# Pairing with a Histidine-Bearing Strand on an Asp23/Gls24 Family Protein

A single histidine stands out at this site: it sits in the middle of a target strand otherwise made of small and greasy residues. The target is an Asp23/Gls24 family envelope stress response protein from Actinomycetes, possibly one domain of it. The binder is a 69-residue minibinder. Every structure here is a computed model, and every verdict on binding is read from those models, not from an experiment.

Target sequence: MTGNPEPAGFGELADRIAQAARDCSGVADLAAGPSGNAGTYLPGRIVRGVVLRDTEVEIHVVARYGPPLPEVAAQVQRAVAPLVPGGAVHVAIDDIVDDTVDDTVDDTATPEPSPRADPG

Starting binder sequence: DLKLAFSYSSNGKILYKAKLFRDDDGDRAYLYKNLDDDDDDDDDDWETKTYEGVTIEEFLKLAKEFFSQ

The histidine is the target's His90, in the strand running from Ala88 to Ile96. Beside that strand lies a helical surface formed by the target's Leu69, Pro70, Ala73, Ala74 and Gln77. The binder addresses both with two elements. Its first strand pairs with the target strand, backbone to backbone, through Ala5, Ser7 and Ser9. Between these, the side chains of the binder's Leu4, Phe6 and Tyr8 reach target helix residues, while Ala5 lies against His90. The binder's helix adds Leu60, Ala63 and Lys64, which rest on the target's Pro68, Pro70 and Ala74. This starting design is the first baseline.

## 1. F6D + S7M

Were the binder to take on F6D + S7M, the predicted result would be a large loss of binding. In the baseline, binder Phe6 fills a nonpolar patch made by the target's Pro70, Ala73 and Val91, and Ser7 pairs through its backbone with Val91 and Ile93. The candidate's model gives no reliable placement for either new side chain. A charged aspartate is probably a poor substitute for an aromatic ring on that patch, but the two replacements are not separated here. The baseline stays.

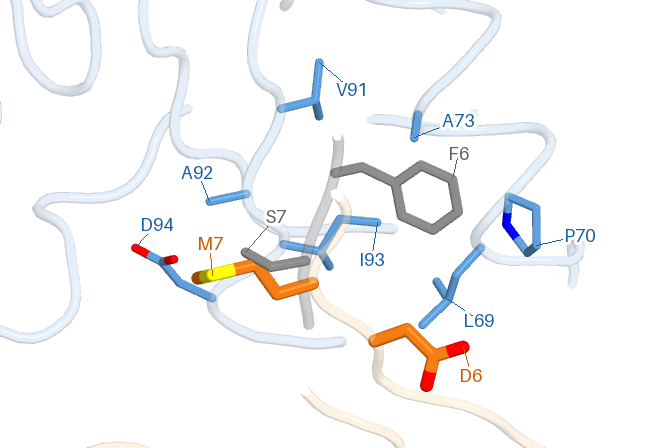
Close-up of F6D + S7M, old side chains in gray and new ones in orange, with the target's Leu69, Pro70, Ala73, Val91, Ala92, Ile93 and Asp94 in blue. Only one of the repeated predictions is pictured each time, with dashes for its possible hydrogen bonds; only those that persist from model to model count as bonds in the text.

## 2. A5S

Taken on its own, A5S appears to be neutral for predicted binding. Binder residue 5 sits mid-strand, and serine keeps alanine's backbone pairing with the target's Val89 and Val91 as well as its contact with His90. The model adds two hydrogen bonds to His90, one from the serine's backbone and one from its side chain. The contacts don't explain why these bring no visible gain. The baseline stays.

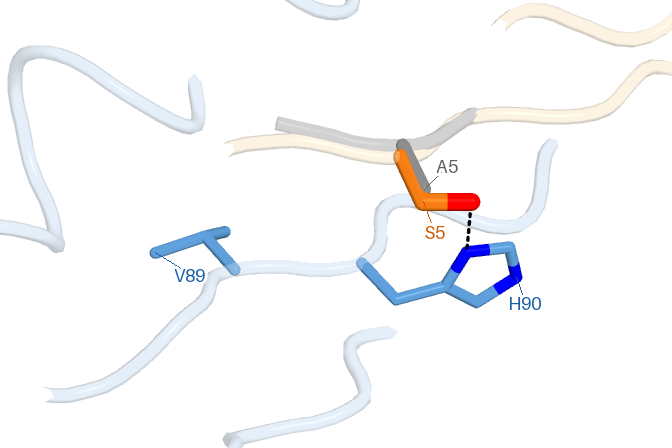
Close-up of A5S with the target's Val89 and His90.

## 3. L4H

If we introduce L4H, what we will see is steady predicted binding. Binder Leu4, near the start of the strand, lies against the target's Gln77. Histidine keeps that contact, and its side chain adds a hydrogen bond to the backbone of Val89. A plausible reading is that the new polar bond offsets the loss of a greasier side chain. The baseline is unchanged.

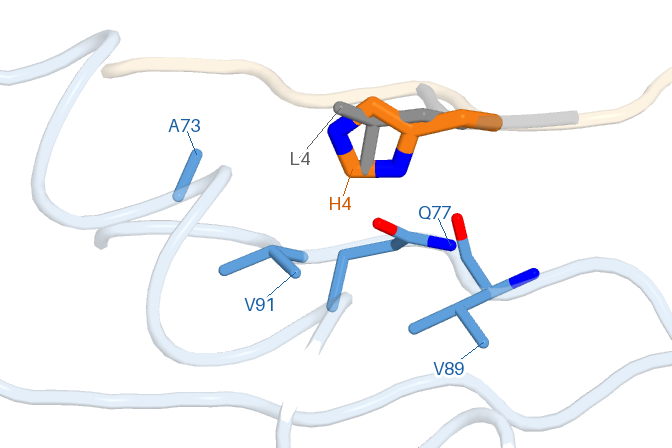
Close-up of L4H with the target's Ala73, Gln77, Val89 and Val91.

## 4. S7R

Shown here is this binder carrying S7R, which matches the baseline in predicted binding. The backbone of binder residue 7 still pairs with the target's Val91 and Ile93. The long, positively charged arginine also forms a salt bridge with the target's Glu58 and lies against Ala92. Opposite charges suit each other, yet the extra contacts earn no predicted advantage, perhaps because a salt bridge exposed to water is worth little. The baseline stays.

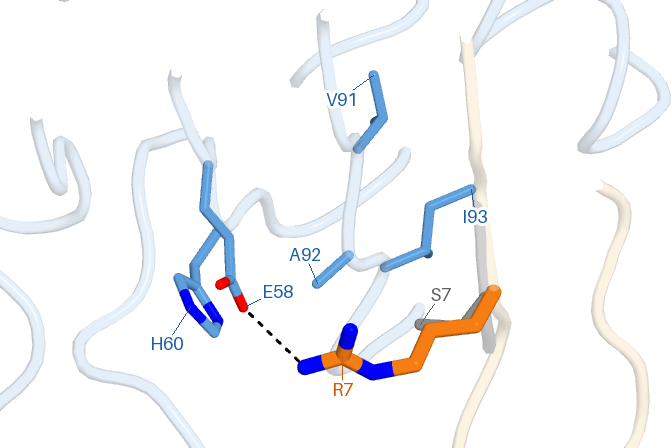
Close-up of S7R with the target's Glu58, His60, Val91, Ala92 and Ile93.

## 5. A5L

Should A5L be made, predicted recognition of the target will deteriorate. Leucine keeps the backbone pairing with the target's Val89 and Val91 and still touches His90. Elsewhere in the binder, Ser7 gains a hydrogen bond to His90 and Phe67 settles against Pro70, while Leu2 loses its contact with Ala88. That single loss hardly accounts for the result. Leucine's extra bulk beside His90 may be the problem, though the contacts do not prove it. The baseline stays.

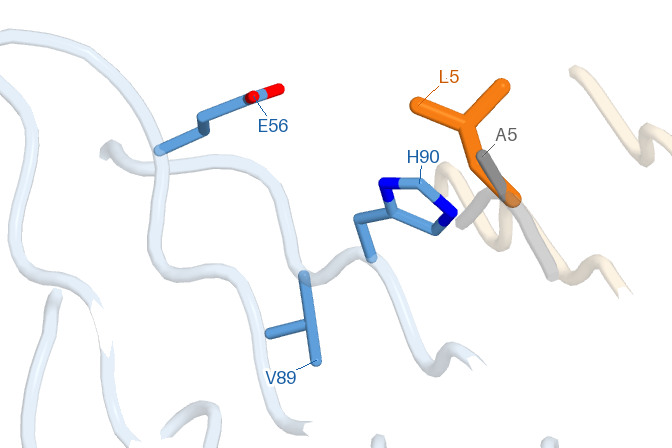
Close-up of A5L with the target's Glu56, Val89 and His90.

## 6. S9A

Were the binder to take on S9A, the predicted result would be no change in binding. Binder Ser9, toward the end of the strand, meets the target only through backbone pairing with Ile93, and alanine preserves it. The serine hydroxyl has no listed partner on the target, so losing it probably costs nothing. The baseline stays.

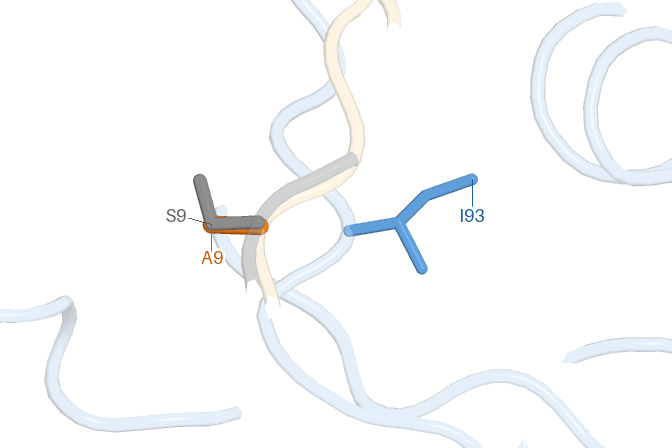
Close-up of S9A with the target's Ile93.

## 7. A5L + F6W

Taken together, A5L + F6W appears to disfavor predicted binding strongly. The baseline has binder Ala5 against the target's His90 and Phe6 on Pro70, Ala73 and Val91. The model places neither new side chain reliably, so there are no new contacts to compare. A5L alone, tried on this same baseline, gives a smaller predicted loss. The further drop therefore points to F6W, or to the combination; tryptophan may simply be too large for the space phenylalanine occupies. The baseline stays.

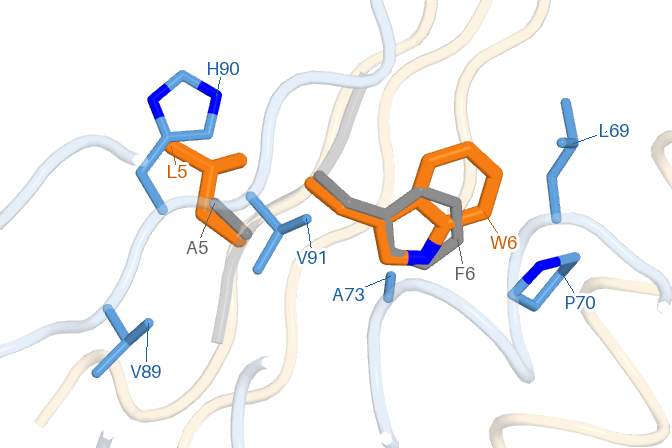
Close-up of A5L + F6W with the target's Leu69, Pro70, Ala73, Val89, His90 and Val91.

## 8. K64D + F67M

If we introduce K64D + F67M, what we will see is tighter predicted binding. Both residues lie on the binder's helix. Lys64 rests on the target's Pro68; Asp64 touches Pro68 and Pro70. Phe67 only grazes Pro70, whereas Met67 settles against both Leu69 and Pro70. At the other end of the interface, the backbone of binder Lys3 gains a hydrogen bond to Gln77, and Leu4 now reaches Ala73 and Ala74. Methionine's nonpolar side chain plausibly suits the greasy surface, but the two replacements arrive together and share the result. Both are carried forward, making this candidate the new baseline.

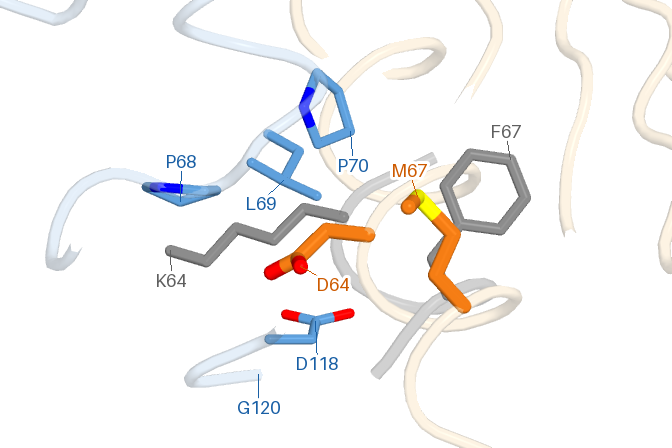
Close-up of K64D + F67M with the target's Pro68, Leu69, Pro70, Asp118 and Gly120.

## 9. L4F

Shown here is this binder carrying L4F, which outperforms the baseline in predicted binding. Phenylalanine touches the same target residues as the leucine it replaces: Ala73, Ala74 and Gln77. Next to it, binder Lys3 gives up its hydrogen bond to Gln77 and pairs backbone to backbone with Val89 instead, extending the strand pairing. The larger aromatic ring probably covers more of the alanine surface. L4F joins K64D + F67M in the new baseline.

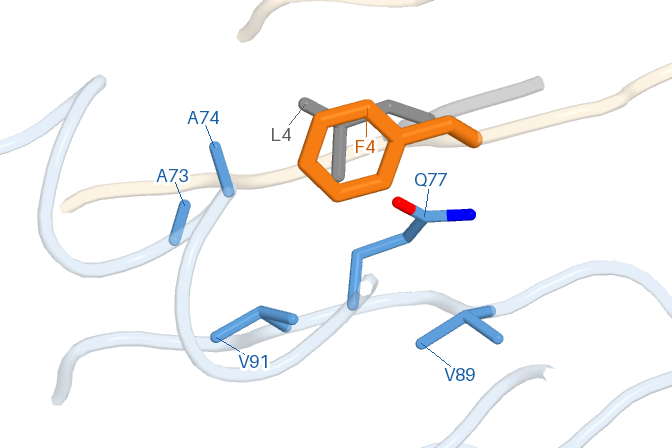
Close-up of L4F with the target's Ala73, Ala74, Gln77, Val89 and Val91.

## 10. A5V

Should A5V be made, predicted recognition of the target will continue unaltered. Valine keeps everything alanine does: backbone pairing with the target's Val89 and Val91, and contact with His90. It is larger than alanine but smaller than leucine, so this neutral result is compatible with a size limit at binder residue 5. The baseline stays.

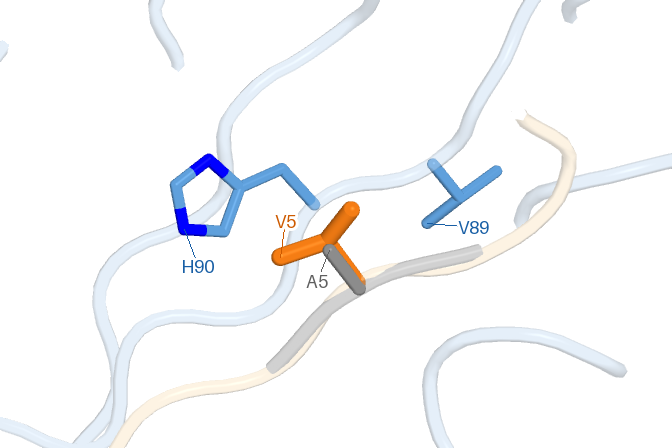
Close-up of A5V with the target's Val89 and His90.

## 11. F4L + S9R

Were the binder to take on F4L + S9R, the predicted result would be a loss of binding. F4L restores the earlier leucine, which here touches only the target's Gln77 and no longer Ala73 or Ala74. Arg9 keeps the backbone pairing with Ile93, lies against Pro34 and forms a salt bridge with Asp94. Since L4F was an improvement by itself, undoing it should cost predicted binding. The arginine's new contacts evidently do not make up for that, but its own effect remains unresolved. The baseline stays.

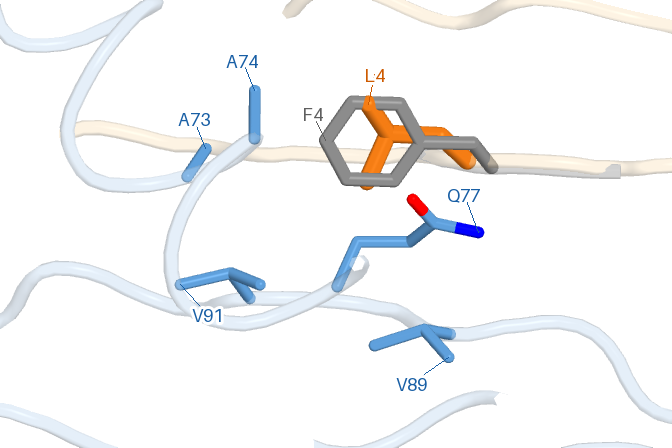
Close-up of F4L with the target's Ala73, Ala74, Gln77, Val89 and Val91.

## 12. A5D + A63F

Taken together, A5D + A63F appears to disfavor predicted binding strongly. The side chain of Asp5 forms a hydrogen bond to the target's His90, and its backbone still pairs with Val91, but the pairing with Val89 is gone. Binder Leu2 also loses Ala88. On the helix, Phe63 touches Pro70 just as Ala63 does. The lost strand pairing may contribute, but this candidate cannot divide the blame between the two replacements. The baseline stays.

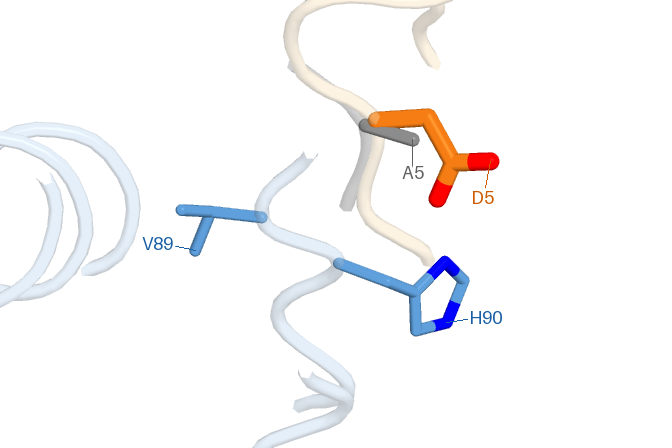
Close-up of A5D with the target's Val89 and His90.

## 13. F6Y + A63R

If we introduce F6Y + A63R, what we will see is much looser predicted binding. In the baseline, binder Phe6 covers the target's Pro70, Ala73 and Val91, and Ala63 rests on Pro70. Neither replacement is placed reliably in the model. Tyrosine brings a polar hydroxyl and arginine a long charged chain to a mostly nonpolar surface, so either could be unwelcome; which one matters more is unknown. The baseline stays.

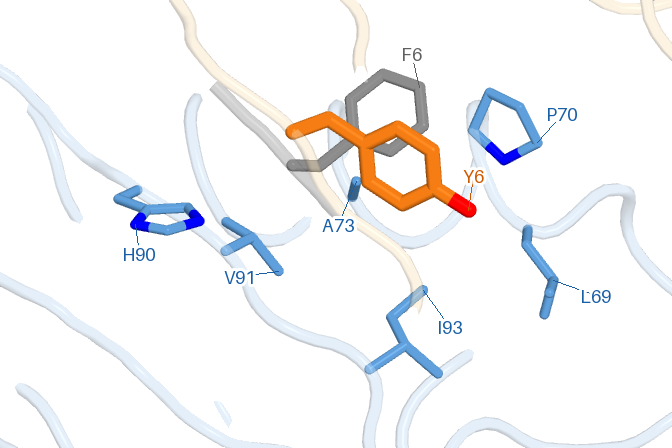
Close-up of F6Y with the target's Leu69, Pro70, Ala73, His90, Val91 and Ile93.

## 14. A5D

Shown here is this binder carrying A5D, which underperforms the baseline in predicted binding. Asp5 again bonds to the target's His90 through its side chain and keeps the backbone pairing with Val91, but not with Val89. Binder Lys3 also loses its pairing with Val89, and Leu2 its contact with Ala88. The hydrogen bond to His90 probably does not repay the weakened strand pairing. A5D + A63F fell further from this same baseline, so A63F, or its combination with A5D, appears to add harm. The baseline stays.

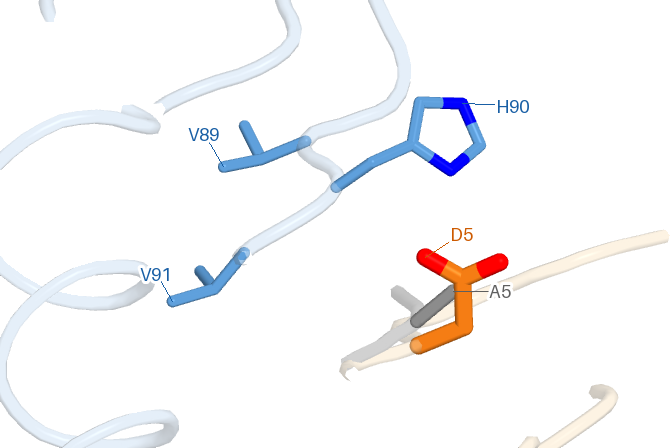
Close-up of A5D with the target's Val89, His90 and Val91.

## 15. A63D

Should A63D be made, predicted recognition of the target will deteriorate badly. Binder Ala63 is a small helix residue resting on the target's Pro70. The model offers no dependable position for the aspartate, so its contacts cannot be described. Aspartate is both larger than alanine and charged, and either property may be a poor match for proline at this close approach. The baseline stays.

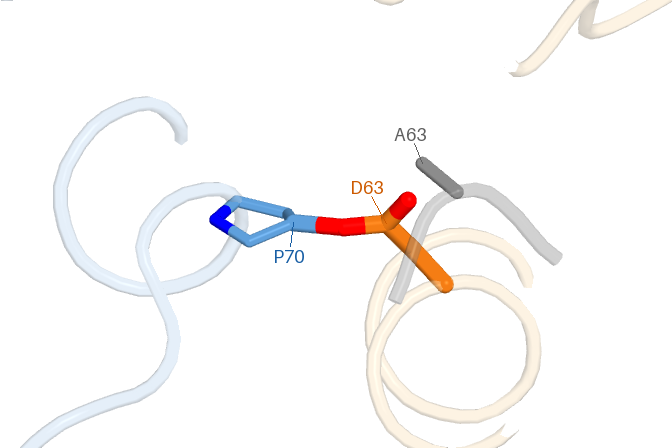
Close-up of A63D with the target's Pro70.

## 16. L2P

Were the binder to take on L2P, the predicted result would be an improvement in binding. Binder Leu2 sits in the loop ahead of the strand and lies against the target's Ala88; Pro2 makes only slight contact there. The listed contacts therefore do not explain the gain, which comes despite a weaker touch. L2P is carried forward with L4F, K64D and F67M.

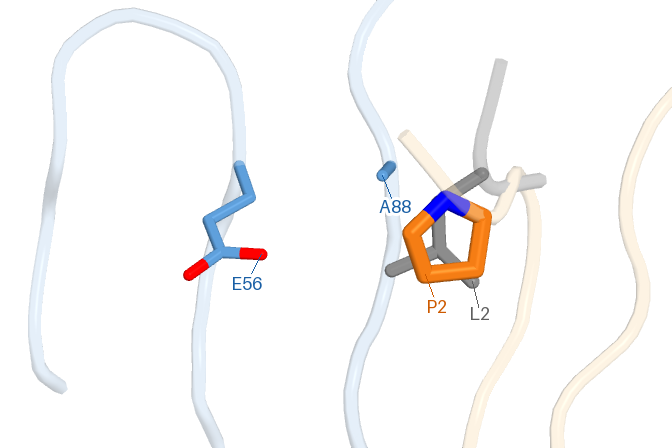
Close-up of L2P with the target's Glu56 and Ala88.

## The best design

The best design overall is this last candidate, carrying L2P + L4F + K64D + F67M. It is predicted to bind far better than the starting design, and its interface is modelled with confidence, though whether it binds in reality is unknown.

Final binder sequence: DPKFAFSYSSNGKILYKAKLFRDDDGDRAYLYKNLDDDDDDDDDDWETKTYEGVTIEEFLKLADEFMSQ

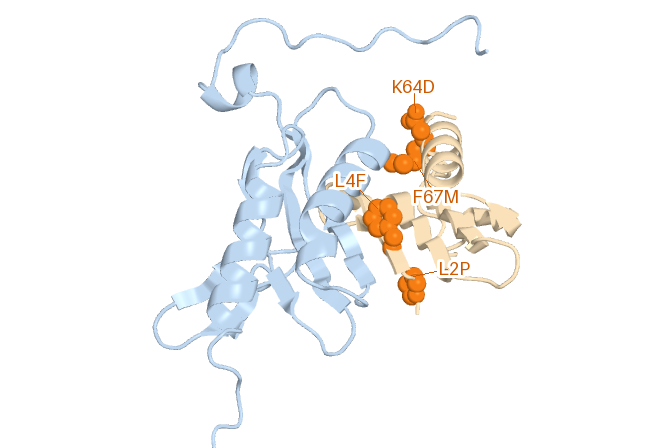
The whole final complex, target in pale blue and binder in pale orange, with the side chains that differ from the start as orange spheres.

## What this target wants from a binder

The predictions favor a binder strand that pairs with the target from Val89 to Ile93. In the final model, binder Lys3, Ala5, Ser7 and Ser9 do this through their backbones. Side chains matter less at two of these positions: residue 7 tolerates arginine and residue 9 tolerates alanine, both without predicted gain. Arginine at 9 is untested alone.

Binder residue 5, facing His90, is best kept small. Alanine, serine and valine score alike in prediction, while leucine and aspartate are worse. A hydrogen bond to the histidine is not enough to earn an advantage.

Toward the target's helix, the predictions favor nonpolar bulk of the right size. Phenylalanine beats leucine at binder residue 4. At residue 6, phenylalanine is the safe choice: every candidate that replaced it fared much worse, although each also carried a second replacement. Tyr8 and Leu60 were never varied, but their contacts with the target's Leu69, Pro70, Ala74, Ile93 and Ile96 fit the same nonpolar pattern.

On the binder's helix, residue 63 should stay alanine. Aspartate alone is predicted to be very damaging, and phenylalanine and arginine appear only in pairs that also failed badly in prediction. Aspartate at 64 with methionine at 67 is favored as a pair, with the credit unassigned. Proline at residue 2 is favored too, for reasons the contacts leave open.

What to avoid, then, is charge or excess size where the binder sits close to Pro70, and anything beside His90 that disturbs the strand pairing. New salt bridges at the edges, on this evidence, are no substitute for a well-covered nonpolar surface.